# A nanobody against a mycobacterial N-succinyltransferase

An arginine, with its long side chain and positively charged tip, stood out at this site on 2,3,4,5-tetrahydropyridine-2,6-carboxylate N-succinyltransferase from Mycobacteriales. Around it lay hydrophobic strand residues, tyrosines and acidic loops. All structures and binding effects here were computed, and would need experiments to confirm them.

Target sequence: MTSSAYARGLATLTYDGTVLDVWYPAPKLDEPVTAAGTERLETTPQQFAALAGPDETRGVARVPVATRISDLGQAPVDAYDVYLRLHLLSHRLVKPGEVNLEGAREHLANVVWTNYGPCAMKDFQMIRGQLAGGAPVTVFSVDKFPRLLDYVVPDEVTVVDSGRVRLGAYLAPGTVVGADAFIDYGAGSLSAVTVNERVCFGETVG

Starting nanobody: QVQLVESGGGLVQAEGSLRLSCLVSGDISSIIQLGWYRQAPGKQREFVARILITGSIEYADSVRGRFTISKDNSKKTLYLQMGSLQPEDTAVYYCRLVLVYDYWGQGTQVTVSS

Predicted complex (target, then binder):
Amino acid sequence: MTSSAYARGLATLTYDGTVLDVWYPAPKLDEPVTAAGTERLETTPQQFAALAGPDETRGVARVPVATRISDLGQAPVDAYDVYLRLHLLSHRLVKPGEVNLEGAREHLANVVWTNYGPCAMKDFQMIRGQLAGGAPVTVFSVDKFPRLLDYVVPDEVTVVDSGRVRLGAYLAPGTVVGADAFIDYGAGSLSAVTVNERVCFGETVG
Amino acid sequence: QVQLVESGGGLVQAEGSLRLSCLVSGDISSIIQLGWYRQAPGKQREFVARILITGSIEYADSVRGRFTISKDNSKKTLYLQMGSLQPEDTAVYYCRLVLVYDYWGQGTQVTVSS
């Protein structure tokens, strides 16, 4: 069944307009909507009020947005669209295979993922130096996809190491993700299982 | 939808001045970047000047000290005051707005004669 989706989110953008990530804490499936796409919210939702605005030290701005997808069966059209689809999977609103993720990787920037949040690759050593006045900078990865647990903590799961599950993974209640596992976006577990292997894009276990 | 309309270009002699304007169809007080870029014949589009959401202003080295960027939020207009113009400043000048998406104007021609 083809479905639409809607979410309010908080996007992290470089000043040149590169989308580093988007956080959609409450994504929804809706009946077909009037217009697809992403727009800036004129009024910042209260949940984002302390987070929105410029972060000069990282050289980014966090922007409240609303994103609408009219047909999840069509390929994603930009980074906002991709991130919403990844959130739908990780919030268990759709299962792997129920949403089209073809070409998703092409819409995403390669991002330096840090304990201060996403950072641009461009001039990262300068950014790291600027951040050094606070807590030491830890780089978790340089990758197109972030970790699941930085965006949502699904009920009734055990994940031994946050680096083993990408945002966009579907984890059924009762799932244990072991130390030897990796679960990609668009992949996951469909039942209460222990995963000790790589589960690649488009694959499911259980 | 956001629209950008540049104006103020034209023909000017070397050492002369021009003021470019960019009218924006929406509020410009909270935009991530408002800037000017230019493209000379046979060259790639290059950065000229921008105002960032932080209030910081940045200039390309080639124009620093000669050009001044400013905005008027009530008129929804971005300006570029260009002084001490030289033939190498000849280009189509584009207004750029960064928000959710990247928006560009149609461009305005600046020609500097010797």

Numbering is sequential along each chain and follows no antibody scheme. The nanobody's CDR1 lay against the target's strands, CDR2 reached Tyr15 and the Pro54 loop, and CDR3 spanned Asp16, Arg40 and the helix residue Tyr80. Every mutation was in the nanobody, and each variant was compared with the baseline, the best design up to that point.

## Ile53Leu + Arg96Lys

Ile53 in CDR2 rested on target Tyr15, Pro54 and Ala61, while Arg96 in CDR3 hydrogen-bonded to the target's Asp16 backbone. The pair gave a large predicted loss, and the variant could not be placed reliably. Although conservative, the mutations altered branching and shortened a charged side chain, and either might have mattered.

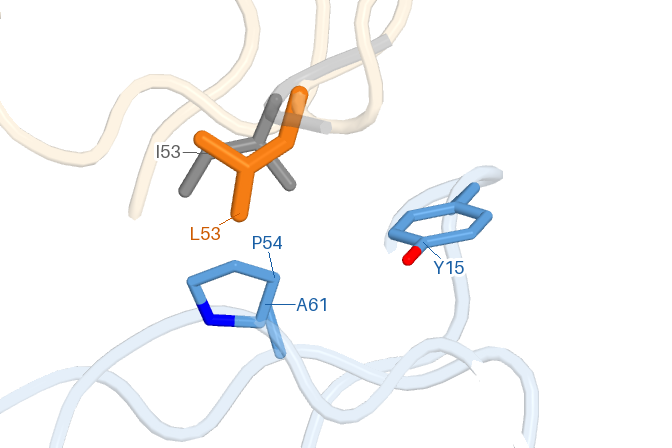
Ile53Leu beside target Tyr15, Pro54 and Ala61, with the old side chain gray, the new one orange and target residues blue. Only one of the repeated predictions is pictured each time, with dashes for its possible hydrogen bonds; the description keeps to bonds found in a majority of the models.

## Thr54Asn + Ser56Thr + Arg96Trp + Val98Ala

In CDR2, Thr54 touched target Pro54 and Glu56, and Ser56 grazed the latter. Arg96 and Val98 both met target Asp16. This variant was expected to reduce affinity sharply. Its binding mode was uncertain, but tryptophan removed a positive charge beside an acidic loop, a plausible cost.

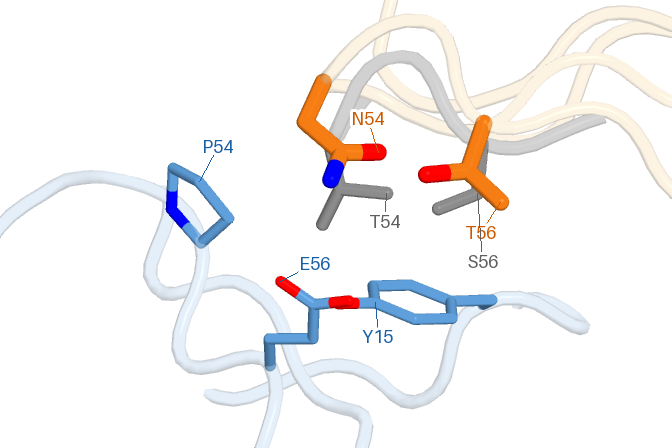
Thr54Asn and Ser56Thr near target Tyr15, Pro54 and Glu56.

## Ile53Thr + Leu99Gly

Ile53 covered the target's Tyr15 patch, and Leu99 in CDR3 leaned on target Arg40. A steep predicted loss followed, with no dependable model of the complex. Both mutations removed hydrophobic surface, and glycine may also have loosened CDR3.

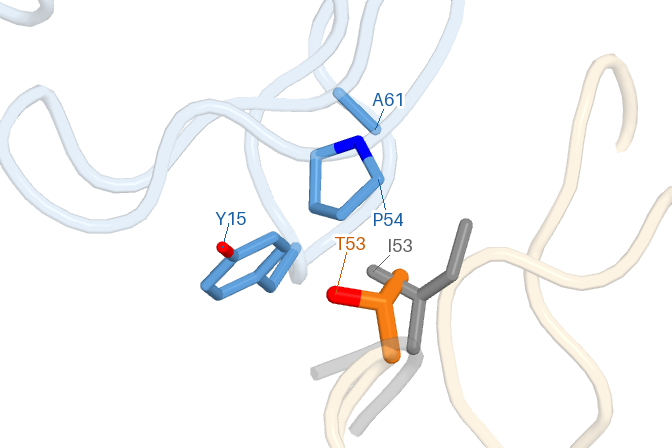
Ile53Thr with target Tyr15, Pro54 and Ala61.

## Ser30Arg + Arg50Thr + Ile53Thr + Arg96Gly

Ser30 in CDR1 bonded to target Arg40 through its backbone, and Arg50 in CDR2 had no steady partner. Ile53 and Arg96 held their starting contacts. The predicted loss was large, and the orientation remained unresolved. Possibly the variant suffered from placing a positive charge near target Arg40 while removing one from beside Asp16.

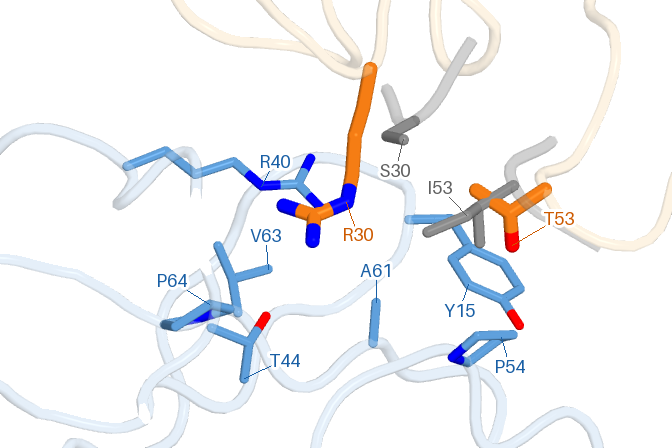
Ile53Thr and Ser30Arg near target Tyr15, Arg40, Pro54 and Ala61.

## Ile32Phe + Arg50Lys

Ile32 in CDR1 nestled among target Leu13, Tyr15, Ala61 and Val63, whereas Arg50 made no lasting contact. These mutations were expected to reduce affinity greatly. The nanobody bound differently, with Phe32 leaving Tyr15 and Ala61 and reaching target Thr38, Glu39, Arg40, Val65 and Tyr80. Lys50 found no partner. The ring was probably too large for isoleucine's place.

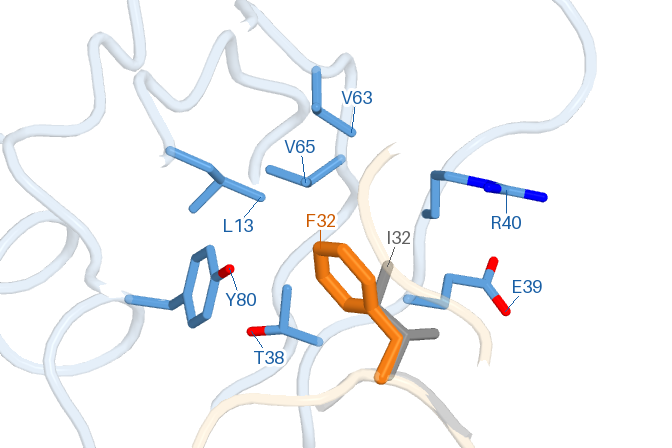
Ile32Phe among target Leu13, Thr38, Arg40, Val63 and Tyr80.

## Arg50Tyr + Leu52Ala + Arg96Lys + Tyr101Phe

Arg50 was unengaged, Leu52 in CDR2 lay on target Tyr15, and Arg96 bonded to target Asp16. Tyr101 in CDR3 touched target Thr38 and Tyr80 and hydrogen-bonded to Asp78 and the Thr38 backbone. Together the mutations brought a heavy predicted loss and no trustworthy placement. Reduced cover for Tyr15 was one possible cause among several.

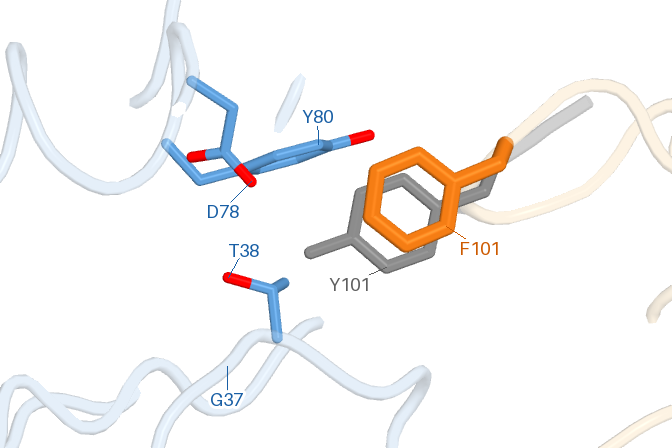
Tyr101Phe near target Thr38, Asp78 and Tyr80.

## Ser30Asn + Leu99Asp

Both original residues met target Arg40, Ser30 by a backbone hydrogen bond and Leu99 by nonpolar contact. The result was a large predicted gain, and this variant became the baseline.

Asn30 kept the backbone bond, and Asp99 formed a salt bridge with Arg40. Pairing opposite charges was the likeliest explanation, although neither mutation was tested alone. Elsewhere, the nanobody's Gln33 gained a hydrogen bond to target Asp16, and its Val100 lost contact with target Glu39.

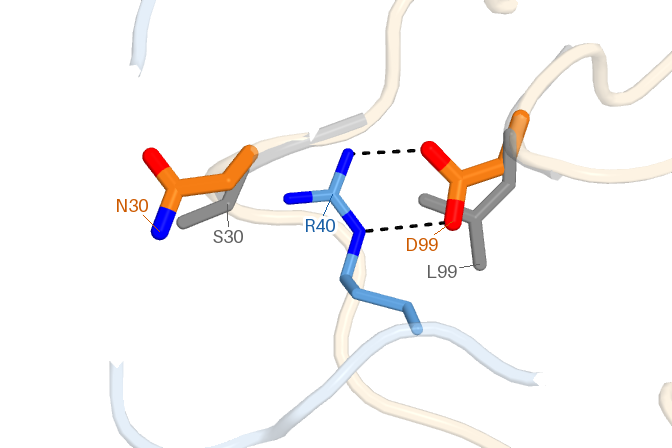
Leu99Asp and Ser30Asn beside target Arg40.

## Asn30Tyr + Thr54Ser + Val98Pro + Tyr101Phe

Asn30 bonded to target Arg40, Thr54 touched target Pro54 and Glu56, Val98 skimmed the target's Asp16 loop, and Tyr101 sat against target Thr38, Asp78 and Tyr80. This set was expected to reduce affinity substantially. No convincing complex emerged, perhaps because proline constrained the backbone immediately before Asp99.

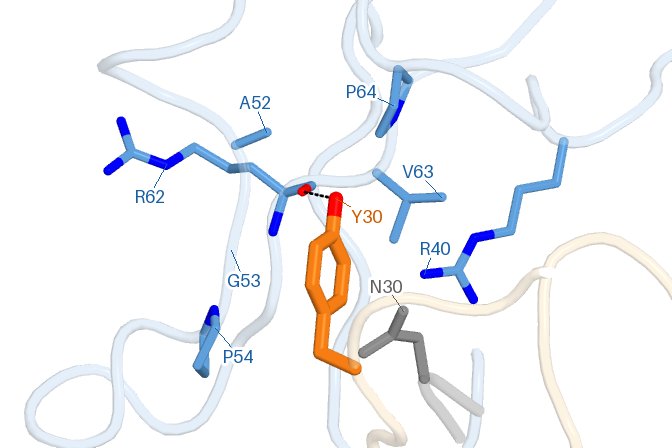
Asn30Tyr near target Arg40, Pro54 and Val63.

## Leu52Glu + Asp99Ile + Val100Tyr + Tyr101Arg

Leu52 covered target Tyr15, and Asp99 paired with target Arg40. Val100 touched target Thr38, Arg40 and Tyr80, with a backbone hydrogen bond to the last, and Tyr101 shared Thr38 and Tyr80. Replacing them produced a severe predicted loss and left the geometry uncertain. The salt bridge was no longer possible, and glutamate probably suited the Tyr15 ring poorly.

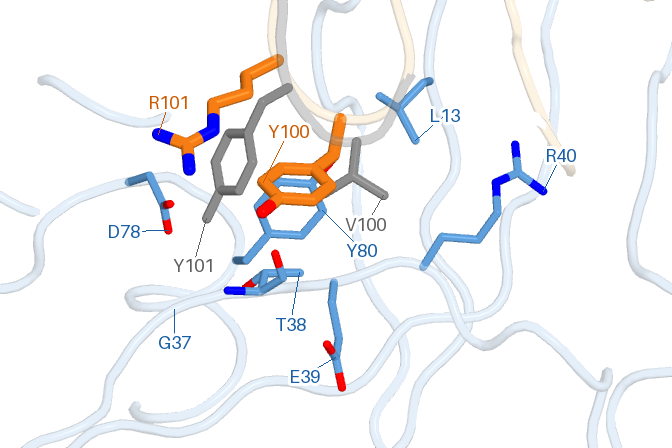
Val100Tyr and Tyr101Arg near target Thr38, Arg40, Asp78 and Tyr80.

## Ile32Ala + Leu52Ile + Ile53Trp + Val100Ile

Ile32 filled the target's Leu13 patch, Leu52 met target Tyr15, Ile53 touched target Pro54 and Ala61, and Val100 lay against target Thr38, Arg40 and Tyr80. The outcome was a major predicted loss.

The nanobody shifted. Ala32 retained only Tyr15, which Ile52 hardly reached. Trp53 spread over target Thr14, Tyr15 and Gly59 to Ala61, and Ile100 added Glu39. Target Asp16 lost the hydrogen bond from Gln33 and the salt bridges that Arg50 and Arg96 made in the baseline. Tryptophan's broader contact apparently could not offset these losses and the thinner packing at position 32.

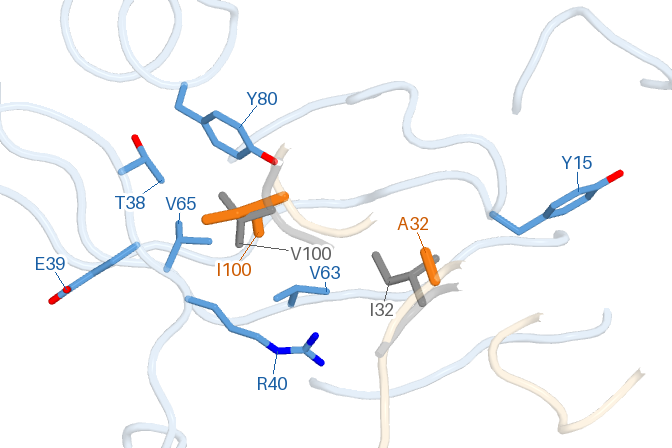
Val100Ile and Ile32Ala with target Tyr15, Arg40, Val63 and Tyr80.

## Val100Ile + Tyr101Phe

These CDR3 neighbors shared target Thr38 and Tyr80, and Tyr101 also hydrogen-bonded to target Asp78 and the Thr38 backbone. Predicted affinity was essentially unchanged, so the baseline stayed. Ile100 extended to target Glu39, Val63 and Val65, while Phe101 kept the ring contacts without the hydrogen bonds. The effects may have cancelled, or both may have been small.

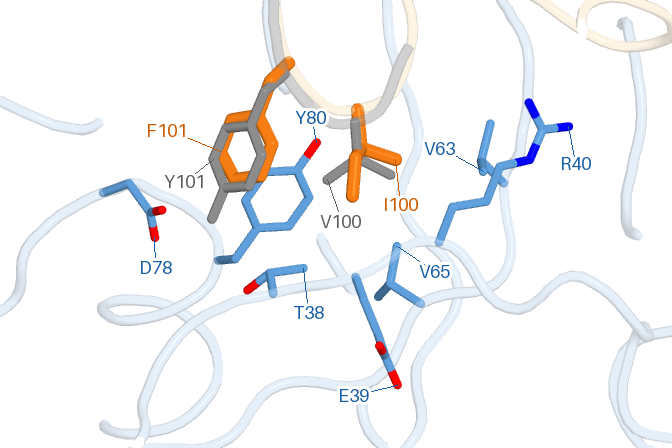
Val100Ile and Tyr101Phe near target Thr38, Val63, Val65, Asp78 and Tyr80.

## Leu52Pro + Asp99Thr

Leu52 rested on target Tyr15, and Asp99 supplied the countercharge to target Arg40. The pair was expected to reduce affinity by a wide margin, and modelling gave no reliable arrangement. Threonine could not form the salt bridge, and proline may have distorted CDR2.

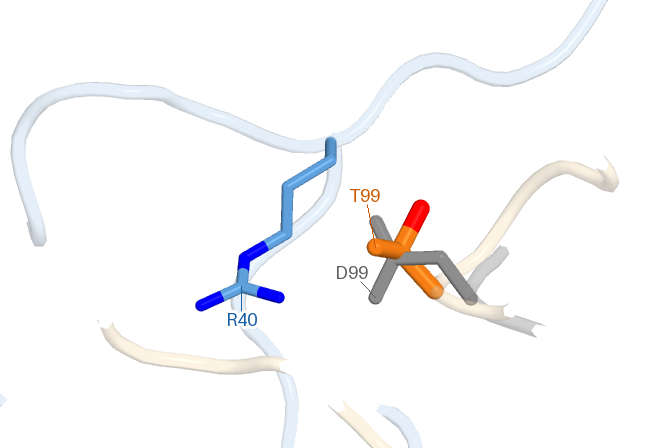
Asp99Thr beside target Arg40.

## Ile32Phe + Gln33Ile + Ile53Leu + Val100Tyr

Ile32, Ile53 and Val100 provided nonpolar contacts across the site, while Gln33 in CDR1 hydrogen-bonded to target Asp16 and the Tyr15 backbone. A large predicted loss resulted, without a credible binding mode. Aromatic rings at positions 32 and 100 may have crowded the target's strand surface.

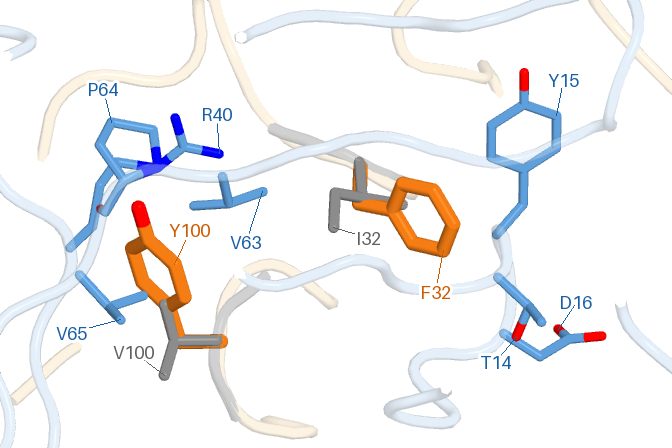
Val100Tyr and Ile32Phe near target Tyr15, Arg40, Val63 and Val65.

## Ile31Ala + Gln33Met + Val100Ile + Asp102Ser

Ile31 in CDR1 and Asp102 in CDR3 had no steady target contacts. Gln33 bonded to target Tyr15 and Asp16, and Val100 touched target Thr38, Arg40 and Tyr80. This combination was expected to enhance affinity, and it was carried forward as the baseline.

Ile100 again reached target Glu39, Val63 and Val65. Ala31 remained unengaged, Met33 only brushed Tyr15, and Ser102 grazed Asp16. Ile53 loosened from target Pro54 and Ala61, and Arg96 lost its salt bridge while keeping a hydrogen bond to the Asp16 backbone. Fuller packing and the removal of a negative charge near Asp16 may have outweighed these costs, but no single mutation could be credited.

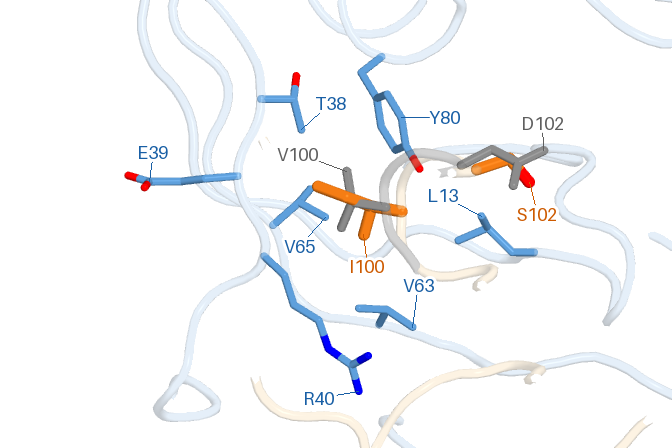
Val100Ile and Asp102Ser, shown with target Thr38, Arg40, Val63, Val65 and Tyr80.

## Ile32Tyr + Leu52Trp + Ile53Leu + Asp99Trp

Ile32 and Leu52 flanked target Tyr15, Ile53 touched it lightly, and Asp99 paired with target Arg40. The predicted loss was pronounced, and the complex was poorly defined. Added bulk and the missing countercharge were both plausible causes.

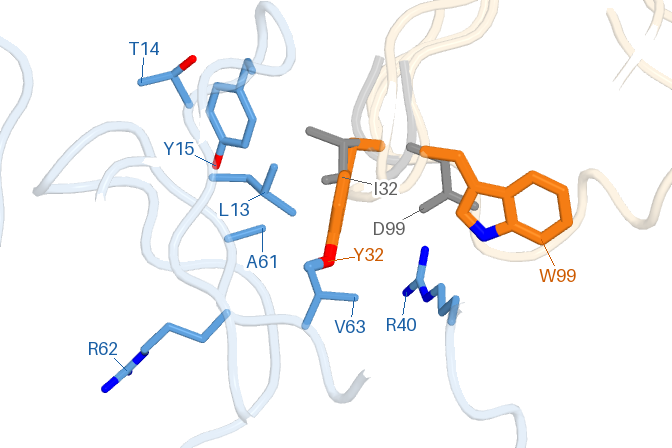
Ile32Tyr and Asp99Trp near target Leu13, Tyr15, Arg40 and Val63.

## Arg50Asn + Val98Pro + Asp99Gly + Ile100Arg

Arg50 skimmed target Tyr15 and Asp16, Val98 touched Asp16, Asp99 held target Arg40, and Ile100 lay between the target's strands and Tyr80. These mutations were expected to reduce affinity drastically, and no placement could be trusted. The variant removed Arg40's acidic partner and put a positive charge where nonpolar packing had been, both likely penalties.

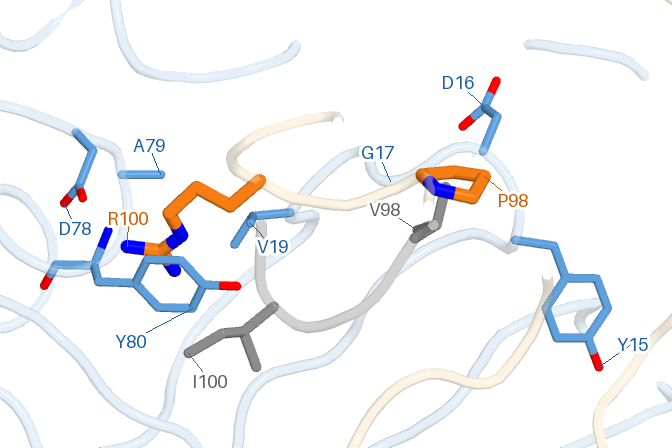
Ile100Arg and Val98Pro near target Tyr15, Asp16, Asp78 and Tyr80.

## What this target wants from a binder

The best design carried Ser30Asn + Ile31Ala + Gln33Met + Leu99Asp + Val100Ile + Asp102Ser. It showed a large predicted gain over the start, with a confidently modelled interface.

Final nanobody: QVQLVESGGGLVQAEGSLRLSCLVSGDISNAIMLGWYRQAPGKQREFVARILITGSIEYADSVRGRFTISKDNSKKTLYLQMGSLQPEDTAVYYCRLVDIYSYWGQGTQVTVSS

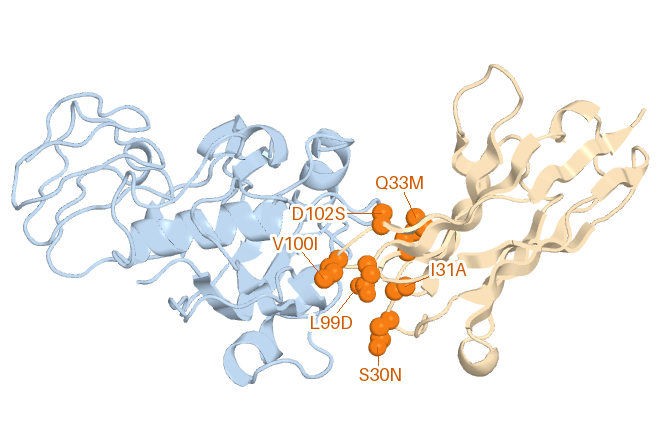
The final complex, with the target pale blue, the nanobody pale orange and side chains that differ from the start as orange spheres.

The predictions favored aspartate at nanobody position 99 opposite target Arg40, supported by a backbone hydrogen bond from position 30. They also favored medium-sized aliphatic side chains: Ile32 on target Leu13, Tyr15, Ala61 and Val63, Leu52 on Tyr15, and isoleucine or valine at position 100 against Thr38, Arg40 and Tyr80.

Around this core, the best design kept Arg96 and Val98 at target Asp16, Thr54 at target Pro54 and Glu56, and Tyr101 at target Thr38, Asp78 and Tyr80. Phenylalanine at position 101 was tolerated alongside Ile100, and Gln33's hydrogen bonds appeared dispensable in the final combination.

The predictions argued against aromatic residues or alanine at position 32, tyrosine or arginine at 100, proline at 52 or 98, and replacing Leu52, Ile53, Arg96 or Asp99. Because every variant combined mutations, these cautions applied more firmly to the combinations than to any single substitution.